# Tuning a minibinder against a PilZ domain protein

The starting design is an 88-residue helical minibinder, modelled against a PilZ domain-containing protein from Desulfobotulus.

Target: MIQTKNPAEKRRFPFRPETRNLIHFTVLGEEGAITMQGMGRTLNISLGGVLLEIHAPVPEGKKVQLSMGMGDDVLDLDAVVAHARPSGKNTIYAGLSFLPMTGPKAKLLSLFIEQFESE

Starting design: MSEEELIELLEELEELEEKIESVAEDEVEELEDLLEKALEIIEKVFNYKFPGNAKKFFKHVLKKAKSVNAELFAQFIGAFLHIIKEEQ

Here is the predicted structure of the unmutated complex.
Amino acid sequence: MIQTKNPAEKRRFPFRPETRNLIHFTVLGEEGAITMQGMGRTLNISLGGVLLEIHAPVPEGKKVQLSMGMGDDVLDLDAVVAHARPSGKNTIYAGLSFLPMTGPKAKLLSLFIEQFESE
Amino acid sequence: MSEEELIELLEELEELEEKIESVAEDEVEELEDLLEKALEIIEKVFNYKFPGNAKKFFKHVLKKAKSVNAELFAQFIGAFLHIIKEEQ
């Protein structure tokens, strides 16, 4: 029985298609309090994270709850702000790293990403 | 699209931004309608469709956030206005 390529080879070259999904996020502070909110769009996405273009600054290292419009569903994900910088266009580019997600959520995200592989 | 069409769409989007900013926070249905209209204009200008159902997305966000205010959405639309100007 022959299986697909091992996961290590996939991780060397993560597939990260350009995307334009609608998003909303909340930044969580101490005790889980919402300290800020924002909206924007994705610029690219992978199984491990997402690059956002948003209209509000976000502090690096903070936990974020992300809602992303995807197909007929809205996918809610937990993430951490890995980096954030001004875009030069009065917006912010923010890279988020996903926190662990349920198997069904991971499967939905994978299916969405896979639709871009033929491009 | 023509340059004239683009100017008209941008003017309409600016008007929607102002209307959205002035909506009372408990007027959820009005806010959803204005946001859907604004997004349709953004999609025309960018010549693409956001994946998924925009009205379903906005309904989800408004219910989940509970404290989402009209200013947040107006700032979101304003960001797209700036992006459009930079791409001209």

The binder lays its third and fourth helices across the target's β-strands. From helix 3, Phe57 and Val61 meet the strands carrying Leu22, His24 and Ser67, while His60 and Lys64 pair with the target's Asp76. Helix 4 covers the target's Gln37 to Arg41 and reaches His55.

All structures and binding outcomes here are computational estimates, and none has been measured. Each mutant is built on the best design so far, called the working design, and compared with it.

## 1. F46K+F57N+F73Y

The binder's Phe46 and Phe73 have no lasting target contact, whereas Phe57 lies against the target's Leu22, Ile23, Met39, Ser67 to Gly69 and Val74. This mutant is predicted to lose much of its affinity.

It finds no reliable binding position. Trading a broadly engaged ring for a small amide is a plausible cause, though three simultaneous mutations leave the blame uncertain.

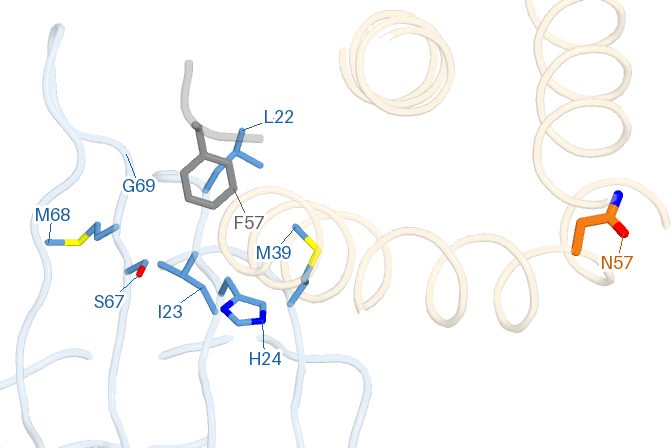
F57N, laid onto the earlier pose, near target Leu22, His24, Met39 and Gly69, with the old side chain gray, the new one orange and target residues blue. Each close-up shows one of several predicted models, with close polar atoms joined by dashes; the discussion ignores those that don't recur across predictions.

## 2. N53K+L72T+I83L

The binder's loop residue Asn53 shares a backbone hydrogen bond with the target's Gly71. In helix 4, Leu72 covers target residues Gln37 to Met39, and Ile83 meets Arg41. The computed verdict is strongly stabilizing for binding, and this becomes the working design.

The binder shifts position. Lys53 grazes the target's Pro17 and Thr19, Thr72 hydrogen-bonds to Gln37 beside Thr35 and Met36, and Leu83 settles against Leu22 and Met39. The binder's Ala65 also gains a backbone bond to Gln37. The new placement may suit both helices better, but no single mutation can take the credit.

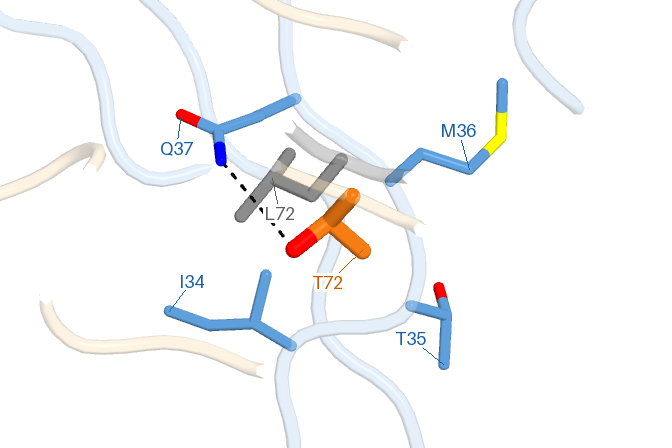
L72T beside target Ile34, Thr35, Met36 and Gln37, with the old binder laid onto the new pose.

## 3. V61N

Val61, in helix 3, rests against the target's His24. Bearing V61N, the binder is expected to bind far less strongly.

Asn61 hydrogen-bonds to the target's His24 and Ser67, but the binder's His60 loses its bonds to Ser67 and Asp76. The amide seems to trade away existing bonds while paying to shed its water, a cost that nonpolar valine avoids.

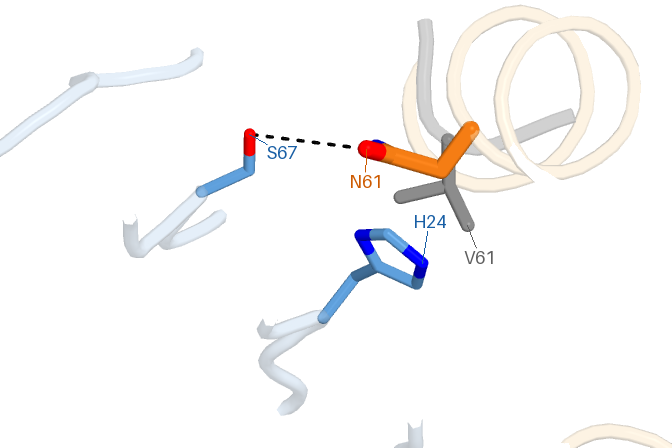
V61N beside target His24 and Ser67.

## 4. F50T+H82N+E87R

The binder's Phe50 touches the target's Thr19, His82 meets His55, and Glu87 lies by Pro17 with a salt bridge to Arg41. In the model, this form grips much less tightly.

Asn82 still meets His55, but Thr50 only grazes the target's Glu18 and Arg87 makes no lasting contact. The binder's Ala65 and Thr72 each lose a bond to Gln37. Removing the ring or reversing the charge near Arg41 could each contribute.

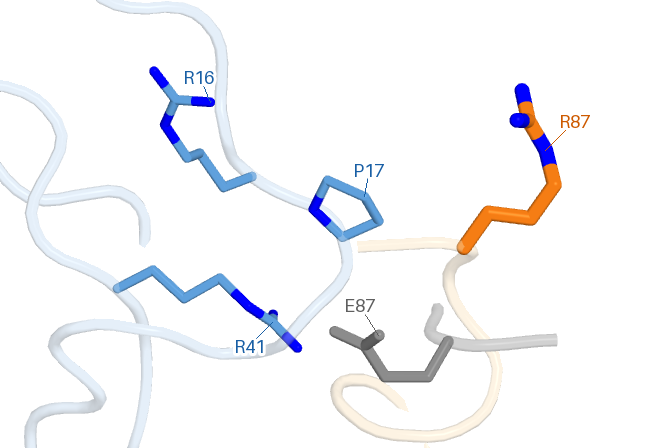
E87R near target Arg16, Pro17 and Arg41.

## 5. E86N

Glu86, near the binder's C-terminus, hydrogen-bonds to the target's His55 but sits close to the like-charged target Glu53. The E86N mutant is predicted to keep about the same affinity and is not adopted.

Asn86 merely brushes the target's Thr91. Relief from repulsion may offset the lost bond.

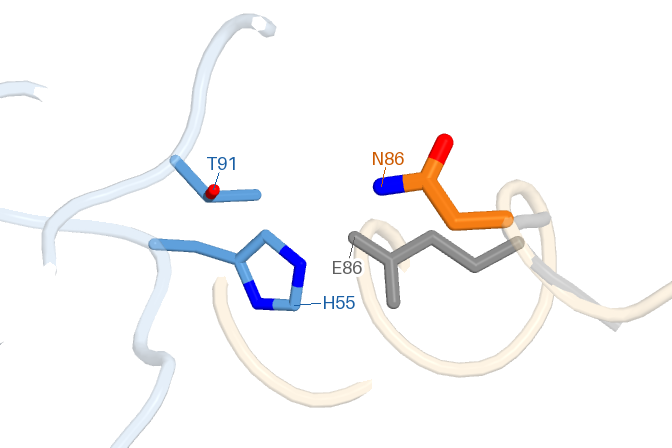
E86N near target His55 and Thr91.

## 6. F80W

Phe80, in helix 4, only skims the target's Met39. By calculation, the mutation is strongly destabilizing for binding.

Trp80 makes fuller contact with Met39, while the binder's Glu87 leaves Pro17. These contacts hardly explain so large a drop, although the bigger ring might crowd the binder's own helices.

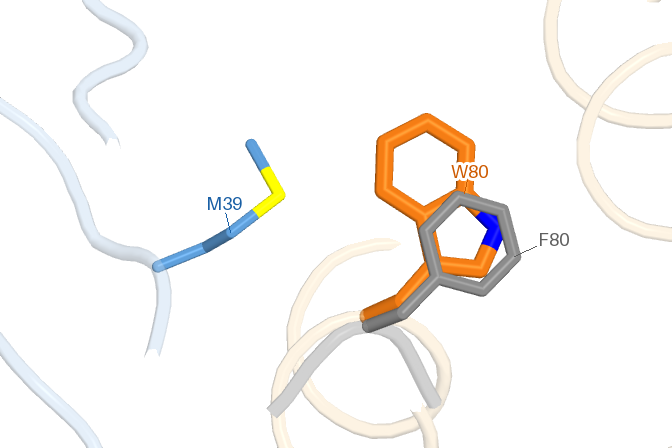
F80W beside target Met39.

## 7. V68G

Val68, in the loop between helices 3 and 4, leans on the target's Ile34. With V68G, the binder is predicted to bind more strongly, so the mutation joins the working design.

Gly68 scarcely reaches Ile34, but the binder's Thr72 now does, and Leu83 gains the target's His55. Hydrogen bonds from Lys64 to the target's Ser67 and from Thr72 to Gln37 disappear, so the contacts give a mixed picture. Glycine's backbone freedom may let the loop turn more comfortably.

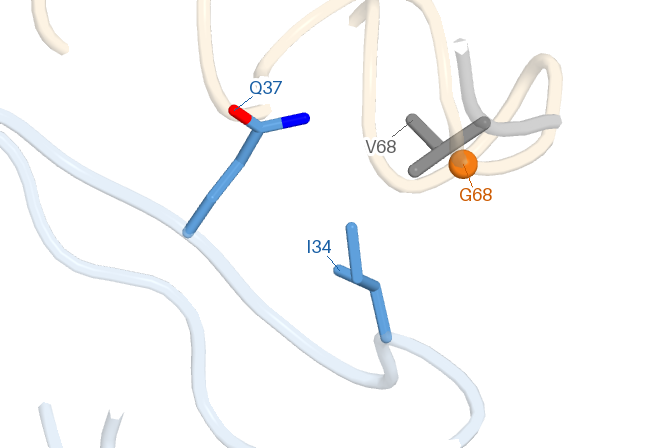
V68G near target Ile34 and Gln37.

## 8. A54Y

The binder's loop residue Ala54 touches the target's Thr19. The A54Y form is modelled to grip about as tightly, and alanine stays.

Tyr54 reaches the target's Leu22 and Gly69. The binder's Phe50 gains Leu22 and Phe57 gains Met39, but Phe50 and Lys53 both leave Thr19. The ring apparently exchanges one set of contacts for another of similar worth.

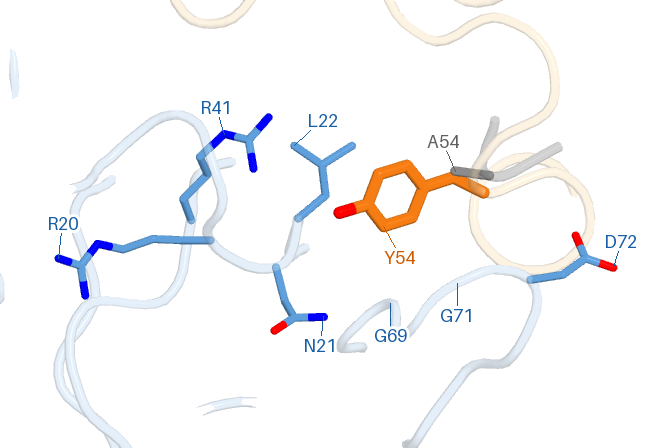
A54Y among target Arg20, Asn21, Leu22, Gly69 and Asp72.

## 9. K64R+F76K+E86S

The binder's Lys64 forms a salt bridge with the target's Asp76, Phe76 covers His24, Gln37 and Met39, and Glu86 bonds to His55 near Glu53. Predictions say this mutant will lose a great deal of affinity.

No dependable docking arrangement emerges. Arginine preserves the charge at 64, and position 86 has already tolerated a change, so suspicion falls on placing charged lysine where a ring covered the strands.

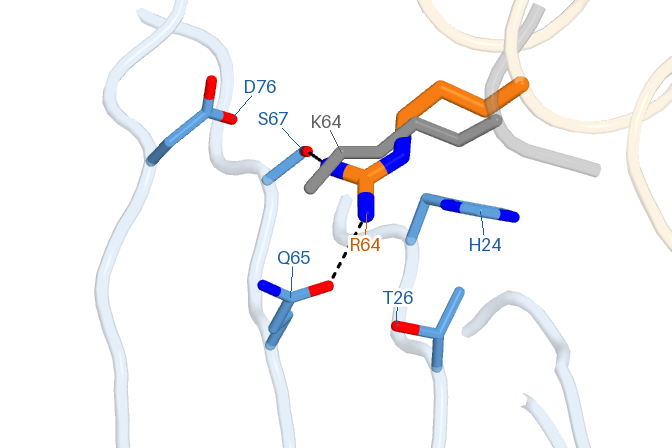
K64R near target His24, Gln65, Ser67 and Asp76.

## 10. F50I

The binder's Phe50 now lies along the target's Glu18 and Thr19. The computed effect of F50I is destabilizing for binding.

Ile50 just grazes the target's Leu22, and the binder's Lys53 loses Thr19. Like threonine earlier, this shorter, branched side chain seems unable to cover the target loop as a flat ring does.

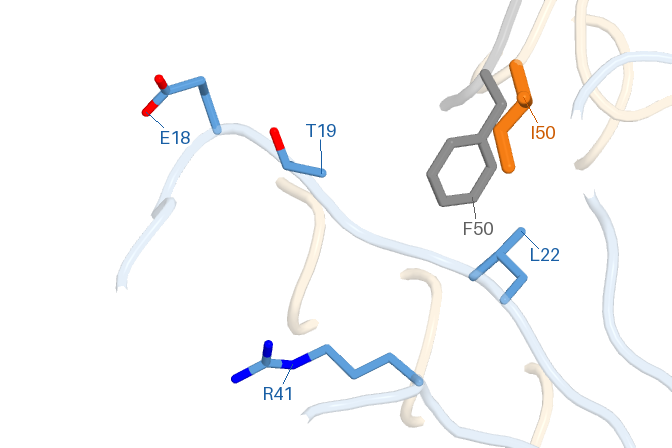
F50I near target Glu18, Thr19, Leu22 and Arg41.

## 11. F76Q

The binder's Phe76, in helix 4, spans the target's His24, Gln37 and Met39. Bearing F76Q, the binder is expected to bind far more weakly.

Gln76 hydrogen-bonds to His24 and still touches Gln37 and Met39, and the binder's Thr72 regains a bond to Gln37. However, Lys64 loses its salt bridge to the target's Asp76. As at position 61, a polar bond to His24 appears to be a poor substitute for nonpolar cover.

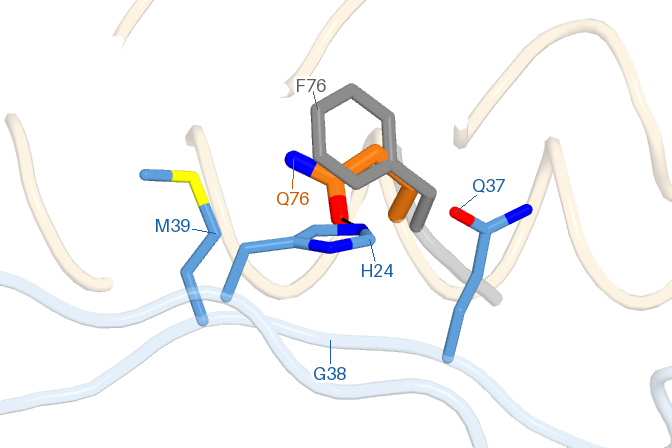
F76Q beside target His24, Gln37, Gly38 and Met39.

## 12. F57I

The binder's Phe57 bridges the target's Leu22 and Ile23 on one side and Ser67 to Gly69 and Val74 on the other. The F57I form is predicted to grip far less tightly.

Ile57 keeps the second group but loses Leu22 and Ile23. Hydrophobicity alone seems insufficient: spanning these strands probably takes the ring's length and flat face.

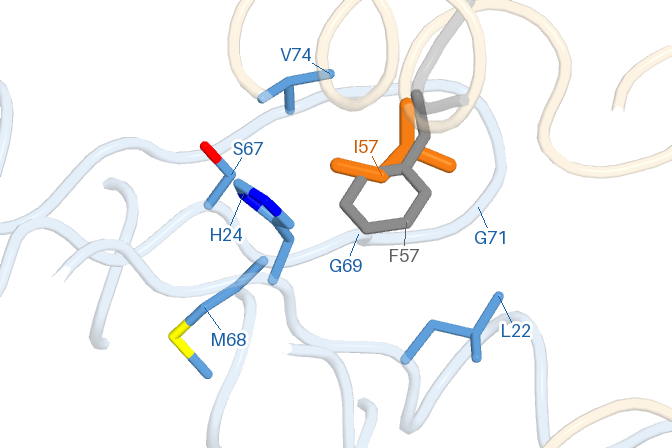
F57I among target Leu22, His24, Ser67, Gly69 and Val74.

## 13. K53N

The binder's Lys53 lies against the target's Thr19, and this mutation restores the starting asparagine. The mutant is computed to lose much of its affinity.

The binder shifts as Asn53 recovers the backbone bond to the target's Gly71 and adds a bond to Asp72. The binder's Phe50 and Ala54 leave Thr19, and His60 loses Ser67. This reversal isolates position 53 and suggests that lysine favors a better placement, even though asparagine makes more hydrogen bonds of its own.

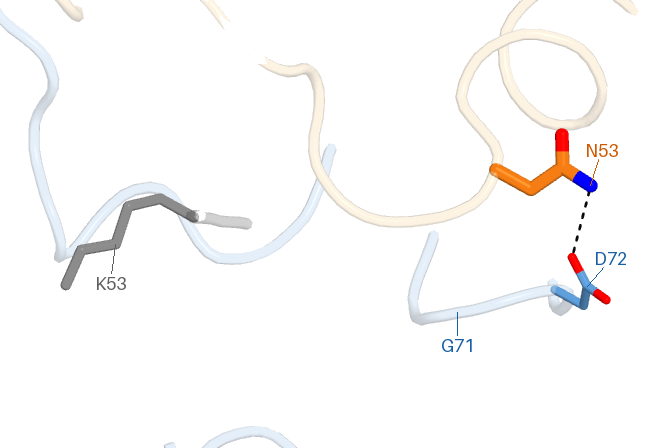
K53N near target Gly71 and Asp72, with the old binder laid onto the new pose.

## 14. F57H+F58P+F76M

The binder's Phe57 bridges the strands from Leu22 to Val74, Phe58 skims the target's Met39, and Phe76 covers His24, Gln37 and Met39. The modelled verdict is heavily destabilizing for binding.

The binder moves and loses contacts with the target's Thr19. His57 only brushes Asn21, Pro58 has no lasting partner, and Met76 meets His24, Gly38 and Met39. Losing the broad Phe57 contact and putting proline into helix 3 are both plausible causes.

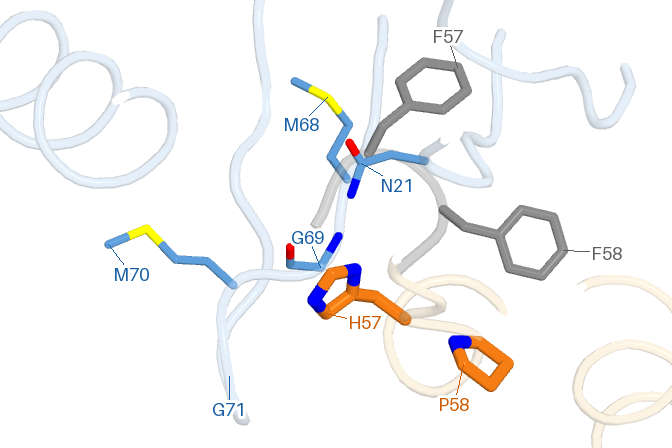
F57H+F58P near target Asn21 and Met68 to Gly71, with the old binder laid onto the new pose.

## 15. A79S

Ala79, in helix 4, sits against the target's Gly38. Carrying A79S, the binder is predicted to bind more strongly, and this becomes the working design.

Ser79 keeps that contact and hydrogen-bonds to the backbone of the target's Met39. The binder's Phe58 gains Met39, Leu83 trades His55 for Arg41, and Glu86 is no longer close to the target's Glu53. Serine is probably small enough to fit against glycine while satisfying an exposed backbone group.

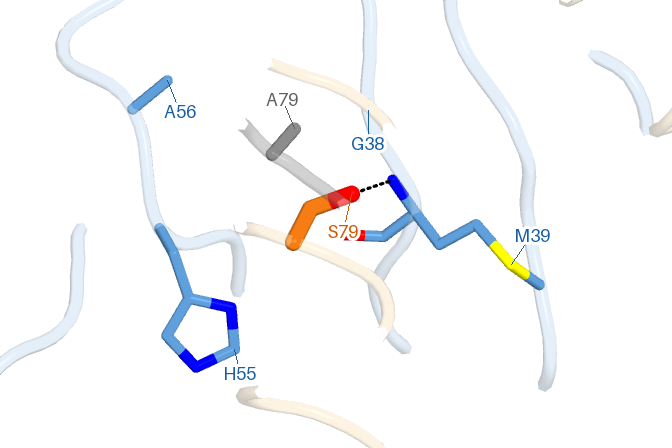
A79S near target Gly38, Met39 and His55.

## 16. A65G

Ala65, in helix 3, makes a backbone hydrogen bond with the target's Gln37. The A65G form is expected to grip less tightly.

That bond survives. The binder's His82 gains a bond to the target's His55 while Lys53 loses Thr19, which offers no clear explanation. Glycine may loosen the helix, a liability it would not have in the loop at 68.

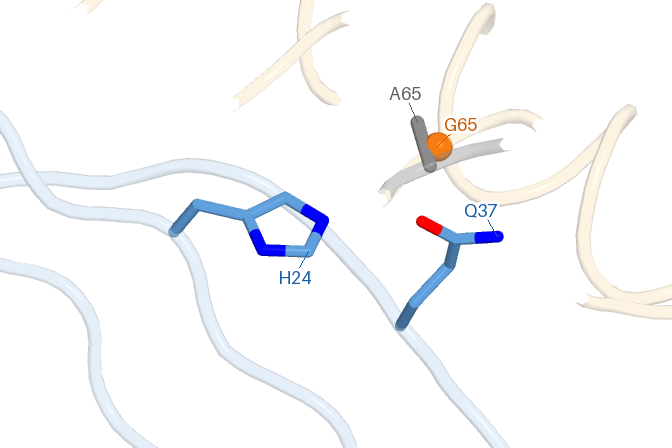
A65G near target His24 and Gln37.

## 17. E87N

The binder's Glu87 no longer has a lasting target contact. The E87N mutant is predicted to retain roughly the same affinity, and the working design stands.

Asn87 merely grazes the target's Phe15, consistent with a tail position that now contributes little.

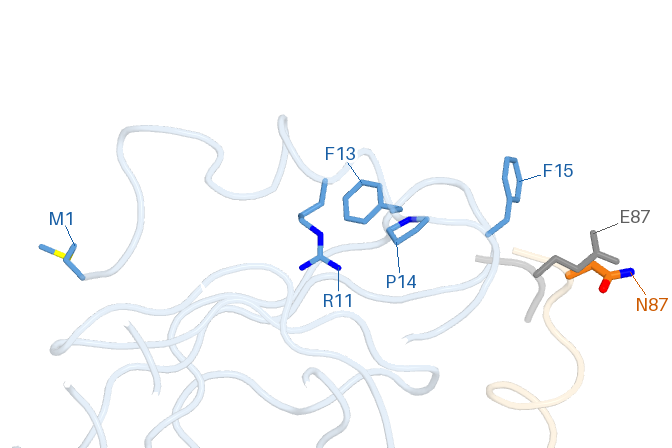
E87N near target Phe13, Pro14 and Phe15.

## What the target wants from a binder

The best design carries N53K+V68G+L72T+A79S+I83L and is predicted to bind far better than the start, with a confidently modelled interface.

Final design: MSEEELIELLEELEELEEKIESVAEDEVEELEDLLEKALEIIEKVFNYKFPGKAKKFFKHVLKKAKSGNAETFAQFIGSFLHLIKEEQ

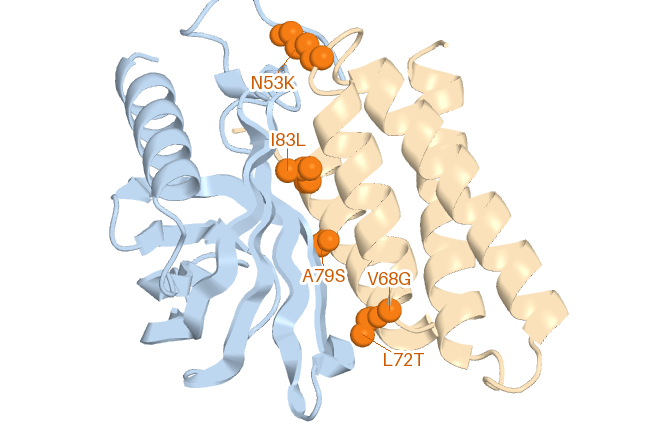
The final complex, with the target pale blue, the binder pale orange and side chains that differ from the start as orange spheres.

The predictions favor a nonpolar center on the binder: Phe57 spanning the target's strands from Leu22 to Val74, Val61 against His24, and Phe76 over His24, Gln37 and Met39. Around it, the binder's His60 bonds to the target's Ser67 and Asp76, and Lys64 supplies a positive charge for Asp76.

On one flank, the models prefer a ring at binder position 50 and lysine at 53, both facing the target's Thr19. On the other, they favor a small hydroxyl at 79 for the target's Met39 backbone and glycine in the loop at 68. The binder's Thr72, by Ile34 and Gln37, and Leu83, by Leu22, Met39 and Arg41, belong to the best design, though neither is tested alone. Positions 54, 86 and 87 tolerate the single mutations tried.

The predictions argue against amides at 61 or 76, smaller branched residues at 50 or 57, asparagine at 53, tryptophan at 80 and glycine at 65. A new hydrogen bond appears to help when it preserves the existing fit, and to hurt when it replaces nonpolar cover or draws the binder out of position.